Minibinder mutations against a Parcubacteria riboflavin kinase

A protein surface with an exposed strand edge poses a mixed chemical problem. Backbone groups need hydrogen-bond partners, nearby nonpolar side chains need cover, and any polar group that loses its water needs something in return. The site on this riboflavin kinase from the Parcubacteria group combined such an edge with loops and helices bearing both greasy and charged residues.

Target sequence: MKISGLVIKGKGEGVTLGFPTANLKITSPLALENGVYAAVTTLQGKSYQSLAVRGMAGDLEVYLLGFVGDLYDQKLEVELGVKISDLIEATGRDELVAKIETDIERAKAYFSRRG

Starting binder, 94 residues: QRFRSRIKRRLRFSFADREALRRFLRRFEREAQEFMQALKARGIAERFAIEYEPKEEAGRPGVDIDLNLIFAVPEGEAERRVEELAALLRALKQ

Predicted structure:
Amino acid sequence: MKISGLVIKGKGEGVTLGFPTANLKITSPLALENGVYAAVTTLQGKSYQSLAVRGMAGDLEVYLLGFVGDLYDQKLEVELGVKISDLIEATGRDELVAKIETDIERAKAYFSRRG
Amino acid sequence: QRFRSRIKRRLRFSFADREALRRFLRRFEREAQEFMQALKARGIAERFAIEYEPKEEAGRPGVDIDLNLIFAVPEGEAERRVEELAALLRALKQ
């Protein structure tokens, strides 16, 4: 599944935890199960391994691996791979950070199998 | 006046163990993002892309950080801002 959209201002929770995410403006309904997906995201013709998070409110957040940059008002093209985990209701900062780090390692394992 | 200065810079850091590297990377992403966004809000920076790749050399964990920064100020001021960012990142390592 490929999803394209402009990066819009999000809640910023990932940024405060050291995992800046880009919220995508979705203009069409997505038939996509909530969860965390391994994905390949293209920004200005360059591809990045990424996480795509389909939230409970139906929002889509993207975290580019190995990248820190201004994505606001940039267009992203996200090619979803597999769902690698479910969402959680973290009880605190440490639990949420550990979850995100686990998801990053699961995504890296997925990308390593694909080459 | 329209100024556009592109600065490319590679920084390399080495760490005693993978835990130190992980702690640095978490802080680095937040701090680098905040630094550059503050400059962008002031009209000093126009665009930034910072790429990094964890690696291991000679049995030590490390990271290469590639700065690709576009500023809306003359090159001399842009270079000074890049050195400020580099100093910030070196301080995070310690």

Every structure here was predicted, and every effect reflects a computed assessment of the modelled interface rather than a measurement.

In the starting model, the binder's strand 2 paired with the target stretch from G66 to D70. The binder's helix 1 lay across target T16, F19, P20 and V68 and reached V97 and E101. All mutations below were in the binder, and each mutant was built on and compared with the working design, meaning the best one up to that point.

1. R27N ranked about the same as the starting design. This helix 1 position had no steady contact with the target as either arginine or asparagine, which probably explains why losing the charge and length mattered so little. R27 stayed.

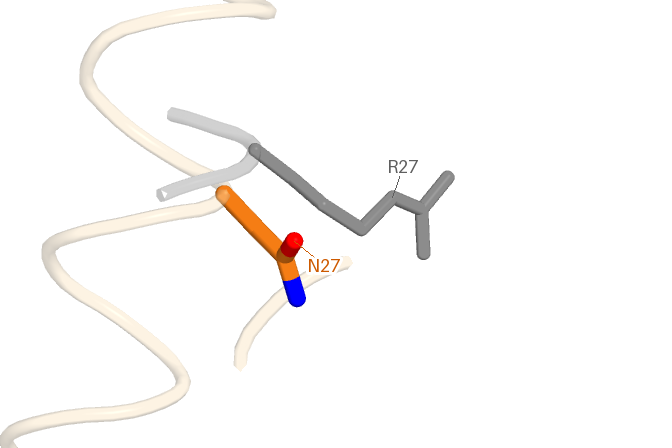
Binder mutation R27N, with the old side chain in gray and the new one in orange; target residues, blue in these close-ups, are too distant to appear here. Here and below, any dashes link polar atoms that lie close in one sampled model; a bond that most other predictions lack is treated as absent in the text.

2. Q33Y/Y52F was predicted to bind better. On helix 1, Q33 had touched target V68 and hydrogen-bonded to the G69 backbone. Tyrosine gave up that bond but spread across V15, P20 and V68, a nonpolar patch well suited to a ring. On strand 2, F52 kept the backbone hydrogen bond and contact with target G66 and added F67 and V68. Binder R26 lost touch with target F19. Broader nonpolar contact plausibly drove the gain, though the credit could not be divided between the mutations. Both entered the working design.

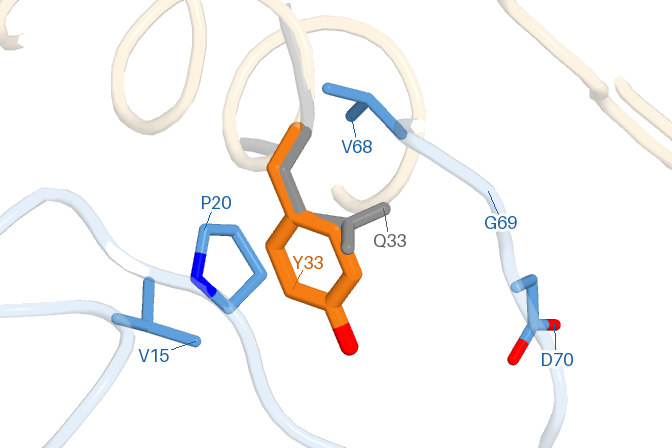
Q33Y on the binder, with target V15, P20, V68, G69 and D70.

3. With E34R, the ranking hardly moved. E34 on helix 1 had only grazed target V15, and arginine found no lasting partner, although binder R26 regained target F19. The position seemed too peripheral for a charge reversal to matter, and the mutation was left out.

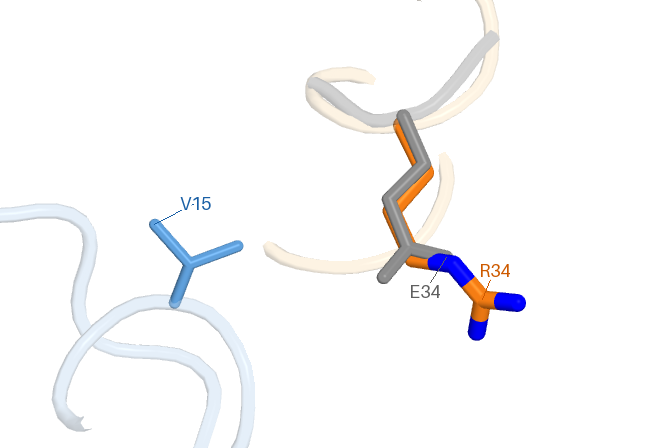
E34R on the binder, near target V15.

4. I50K ranked far worse. I50, in the middle of the pairing strand, had made a backbone hydrogen bond with target V68 and rested against that residue. The lysine mutant could not be placed on the target with confidence, so there were no new contacts to read. A likely cause was putting a charge where a nonpolar, strand-favoring side chain had sat. I50 was retained.

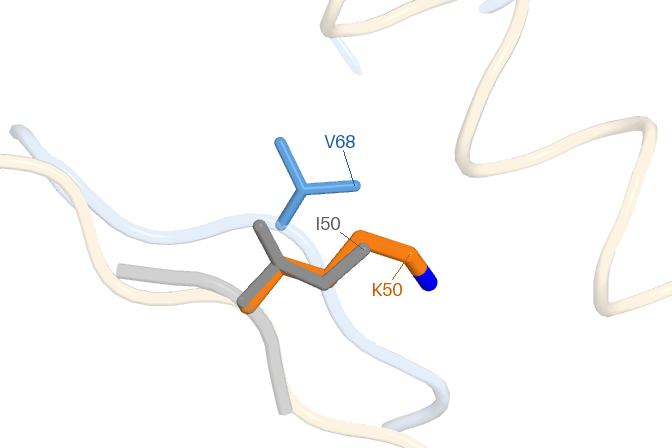
I50K on the binder, beside target V68.

5. E51H left predicted binding essentially unchanged. E51 on strand 2 had formed a salt bridge with target K46 and a hydrogen bond with target Y48. Histidine lost the salt bridge, kept a hydrogen bond to Y48, and laid its ring against Y48 and F67. Either the new packing compensated or the salt bridge had been worth little. The working design kept E51.

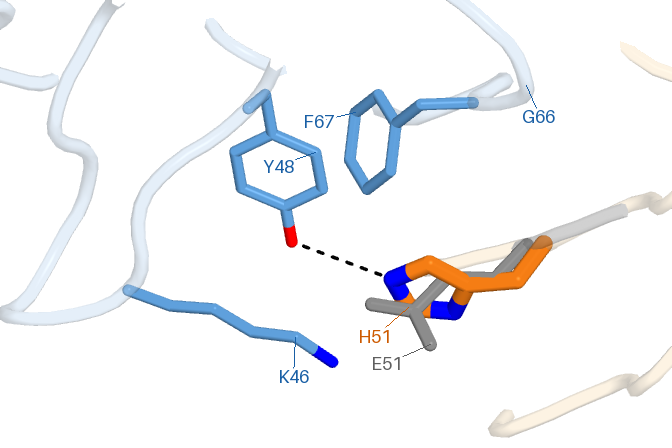
E51H on the binder, with target K46, Y48, G66 and F67.

6. The E34D/E51A mutant ranked worse and was dropped. On helix 1, D34 brushed target V15 just as E34 had. On strand 2, alanine lost the links to target K46 and Y48 and only skimmed G66. Elsewhere, binder R30 gained target G18, while binder E29 lost target P20. Since position 34 had tolerated arginine, E51A was the likelier cause, but aspartate is a poor helix former and may have contributed.

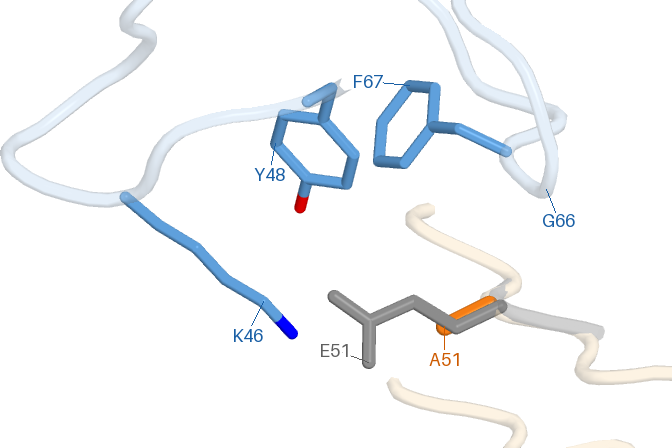
E51A on the binder, with target K46, Y48, G66 and F67.

7. Q37M made no real difference to the ranking. Q37 on helix 1 had been in marginal contact with target D70. Methionine touched D70 and Y72 just as lightly, and binder R26 lost target V97. The greasier side chain apparently found too little surface to cover, and it was not carried forward.

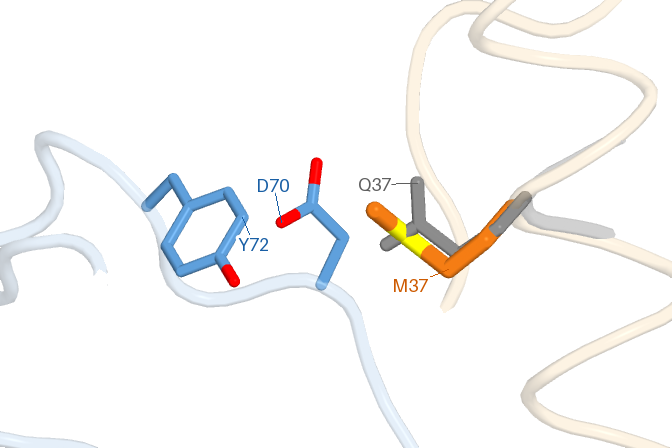
Q37M on the binder, near target D70 and Y72.

8. F52I was predicted to bind worse. Isoleucine preserved the strand 2 backbone bond and contact with target G66, but did not reach F67 or V68. On helix 1, R26 also lost target V97 and E29 lost target P20. Isoleucine is hydrophobic and comfortable in strands, so the shortfall probably came from its shape and shorter reach. F52 stayed.

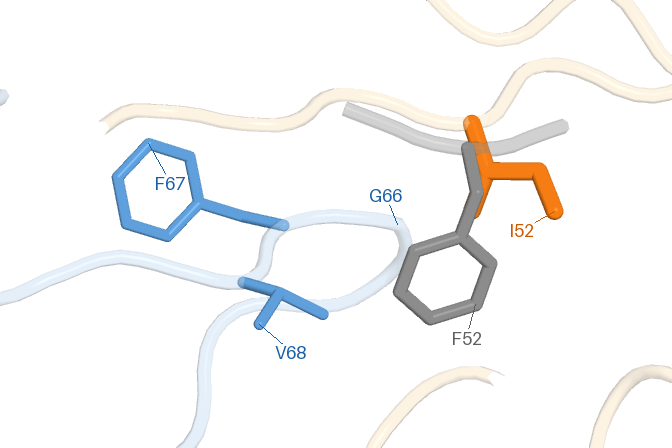
F52I on the binder, with target G66, F67 and V68.

9. Y33N also ranked worse. The tyrosine on helix 1 had covered target V15, P20 and V68, whereas the small, polar asparagine barely reached the valines and missed P20. Binder R26 regained target F19, but that did not offset the loss. This single mutation supported the idea that the patch rewarded a large ring, and Y33 was kept.

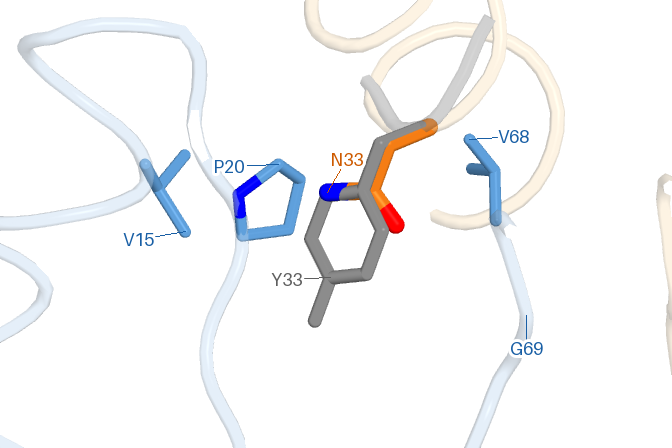
Y33N on the binder, with target V15, P20, V68 and G69.

10. For Y33R/F48Y, the prediction was worse binding. R33 on helix 1 still lay against target V15 and P20 and hydrogen-bonded to the G69 backbone, but it let go of V68. On strand 2, the binder's new Y48 kept the phenylalanine's contacts with target V68, G69 and D70, including the backbone pairing, and added a hydrogen bond from its backbone to D70. Binder E29 lost target P20. The extra hydrogen bonds may not have paid for poorer nonpolar cover, although neither mutation was tested alone. Neither was kept.

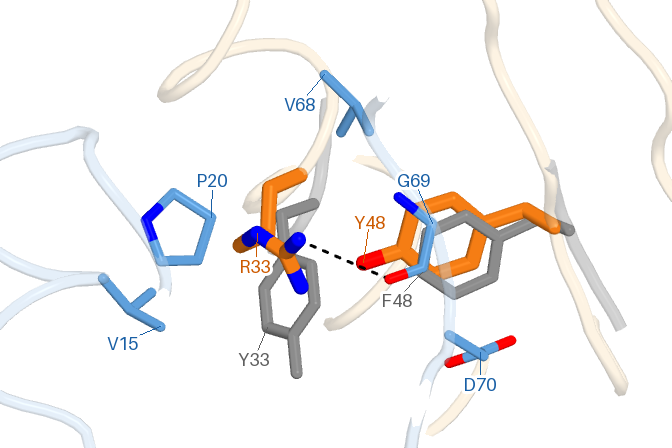
F48Y and Y33R on the binder, with target V15, P20, V68, G69 and D70.

11. E29W/Q37H ranked far worse and was discarded. E29 on helix 1 had sat against target P20, Y63 and V68, with a hydrogen bond to Y63. Tryptophan touched G18, F19, Y63, V68 and I104, but lost P20 and the hydrogen bond. Farther along the helix, H37 lost the faint contact with target D70, and binder R26 came away from target V97. Position 37 had tolerated methionine, so suspicion fell mainly on the bulky indole displacing a polar interaction, though Q37H could not be cleared.

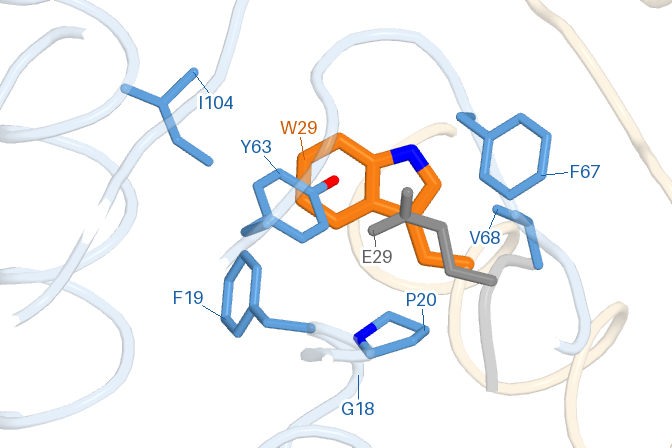
E29W on the binder, with target G18, F19, P20, Y63, F67, V68 and I104.

12. K40Y/F52L was predicted to bind far worse. K40 on helix 1 had formed a salt bridge with target D70, which tyrosine could not reproduce, and F52 on strand 2 had covered target G66, F67 and V68. The mutant yielded no reliable bound arrangement, so contacts could not show which change was responsible. The working design stood.

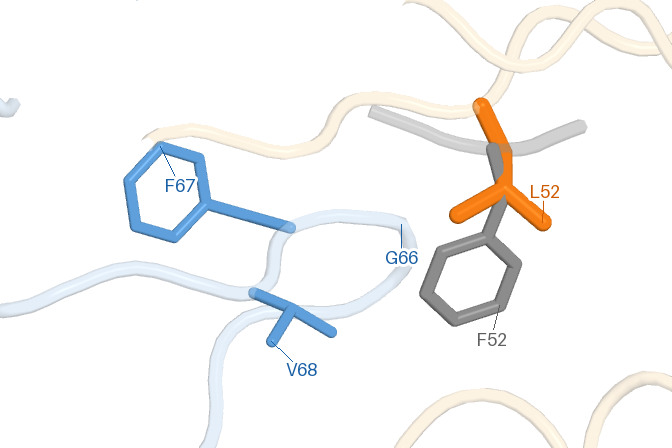
F52L from the K40Y/F52L binder, with target G66, F67 and V68.

13. K40D/E51L came out far worse in the ranking. On helix 1, D40 lost the salt bridge and all steady target contact, possibly because it was repelled by target D70. On strand 2, L51 touched target F67 but gave up the polar links to target K46 and Y48. The binder shifted on the target, and its R26 lost V97. With polar anchors removed at both positions, the blame could not be assigned to one, and both mutations were rejected.

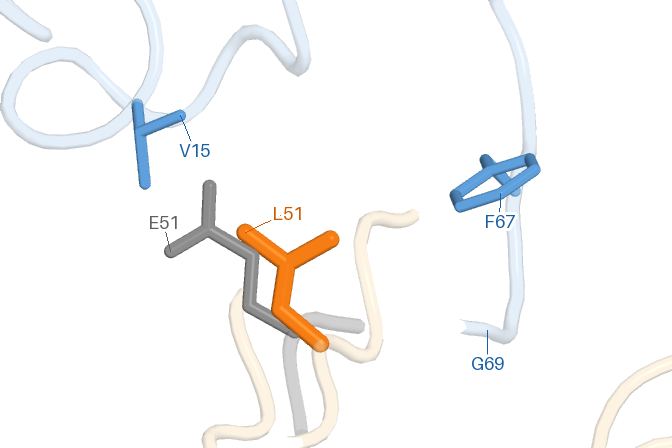
E51L, with the old binder laid onto the new pose and target V15, F67 and G69 drawn.

14. E29K ranked level with the working design. At this helix 1 position, lysine kept a hydrogen bond to target Y63 and contact with V68, while trading its packing against P20 and Y63 for G18 and F19. Tolerance of a charge reversal suggested that the Y63 bond mattered more than the sign of the charge. The mutation was not adopted.

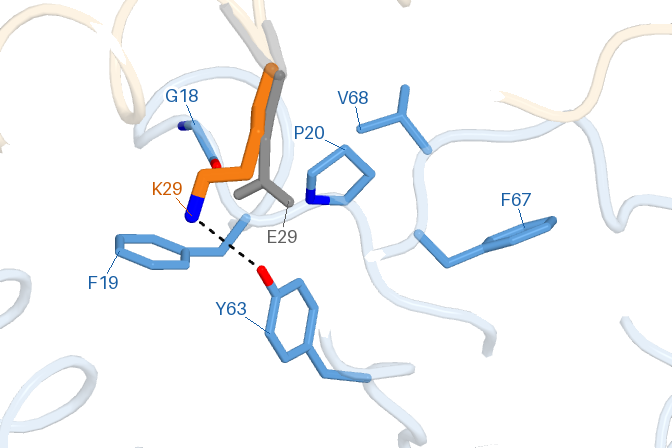
E29K on the binder, with target G18, F19, P20, Y63, F67 and V68.

15. F52L on its own was predicted to bind far worse. Like isoleucine, leucine held the strand 2 backbone bond and contact with target G66 but lost F67 and V68, again pointing to a need for the ring. The contacts did not explain why leucine fared worse than isoleucine. This mutation could have been enough to account for the drop in mutant 12, leaving the effect of K40Y unknown. F52 remained.

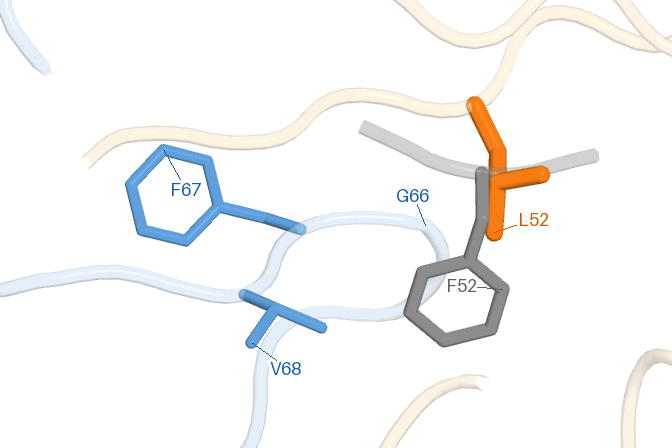
The single binder mutation F52L, with target G66, F67 and V68.

16. R30Y ranked neither better nor worse. Arginine and tyrosine both rested against target V15 and T16 from helix 1. The ring seemed to offer nothing beyond what arginine's long aliphatic portion already supplied, so R30 stayed.

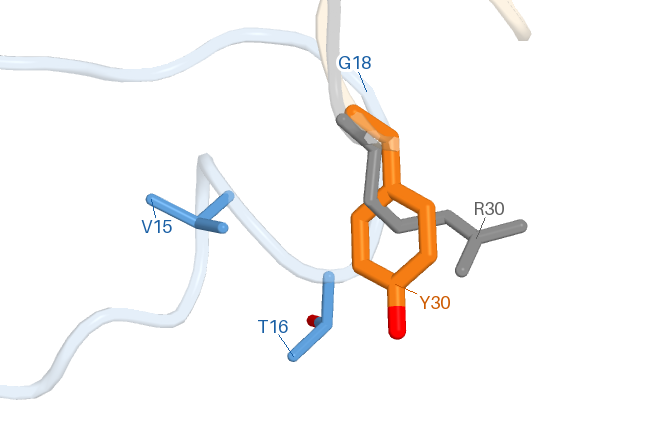
R30Y on the binder, with target V15, T16 and G18.

17. E29Q was predicted to bind far better. On helix 1, glutamine kept the hydrogen bond to target Y63 and the contacts with P20 and V68. It no longer packed against Y63, but now touched G18 and hydrogen-bonded to its backbone. Binder R26 also gained packing with target F19 and E101. An amide can both donate and accept hydrogen bonds, and it is cheaper to bury than a carboxylate. That combination probably suited this partly nonpolar spot, where lysine had remained charged and had not made the G18 bond. E29Q joined the working design.

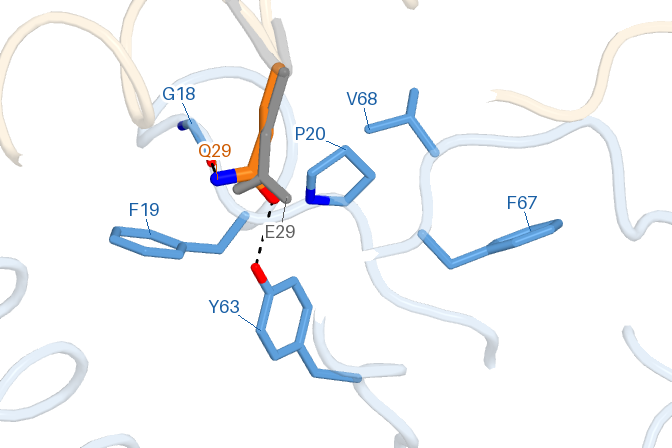
E29Q on the binder, with target G18, F19, P20, Y63, F67 and V68.

The best design overall was Q33Y/Y52F/E29Q, which ranked far better than the start and had a confidently predicted interface.

Final sequence: QRFRSRIKRRLRFSFADREALRRFLRRFQREAYEFMQALKARGIAERFAIEFEPKEEAGRPGVDIDLNLIFAVPEGEAERRVEELAALLRALKQ

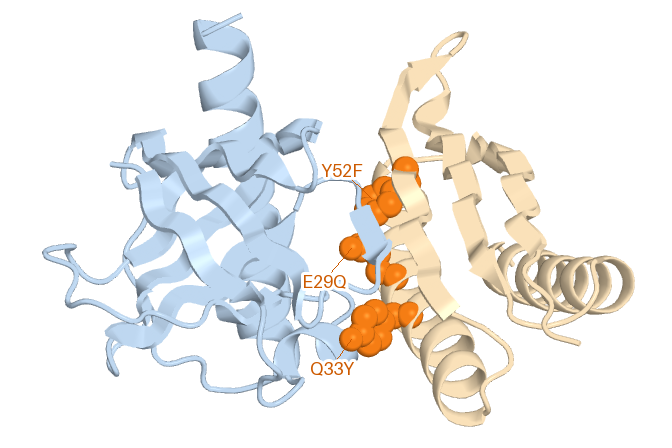
The final complex, with the target in pale blue, the binder in pale orange and the side chains that differ from the start as orange spheres.

Taken together, the predictions favored a binder strand paired with target G66, V68 and D70 through binder positions 52, 50 and 48, with nonpolar side chains gathered around V68. That meant phenylalanine at 52, isoleucine rather than lysine at 50, and tyrosine at 33 to cover target V15, P20 and V68. At binder position 29, they favored a neutral amide linking target Y63 to the G18 backbone.

Around that core, the models supported keeping a partner for target Y48 at binder position 51, either glutamate or histidine. Binder K40 and R47 paired with target D70 and binder R26 with target E101 in the final model, though those salt bridges were never tested in isolation. Binder positions 27, 30, 34 and 37 each tolerated a substitution without gaining from it.

The clearest things to avoid, by these predictions, were a positive charge at 50, leucine or isoleucine at 52, and a small polar residue at 33. Tryptophan at 29, arginine at 33, aspartate at 40, and alanine or leucine at 51 also looked unfavorable, but only on the evidence of double mutants.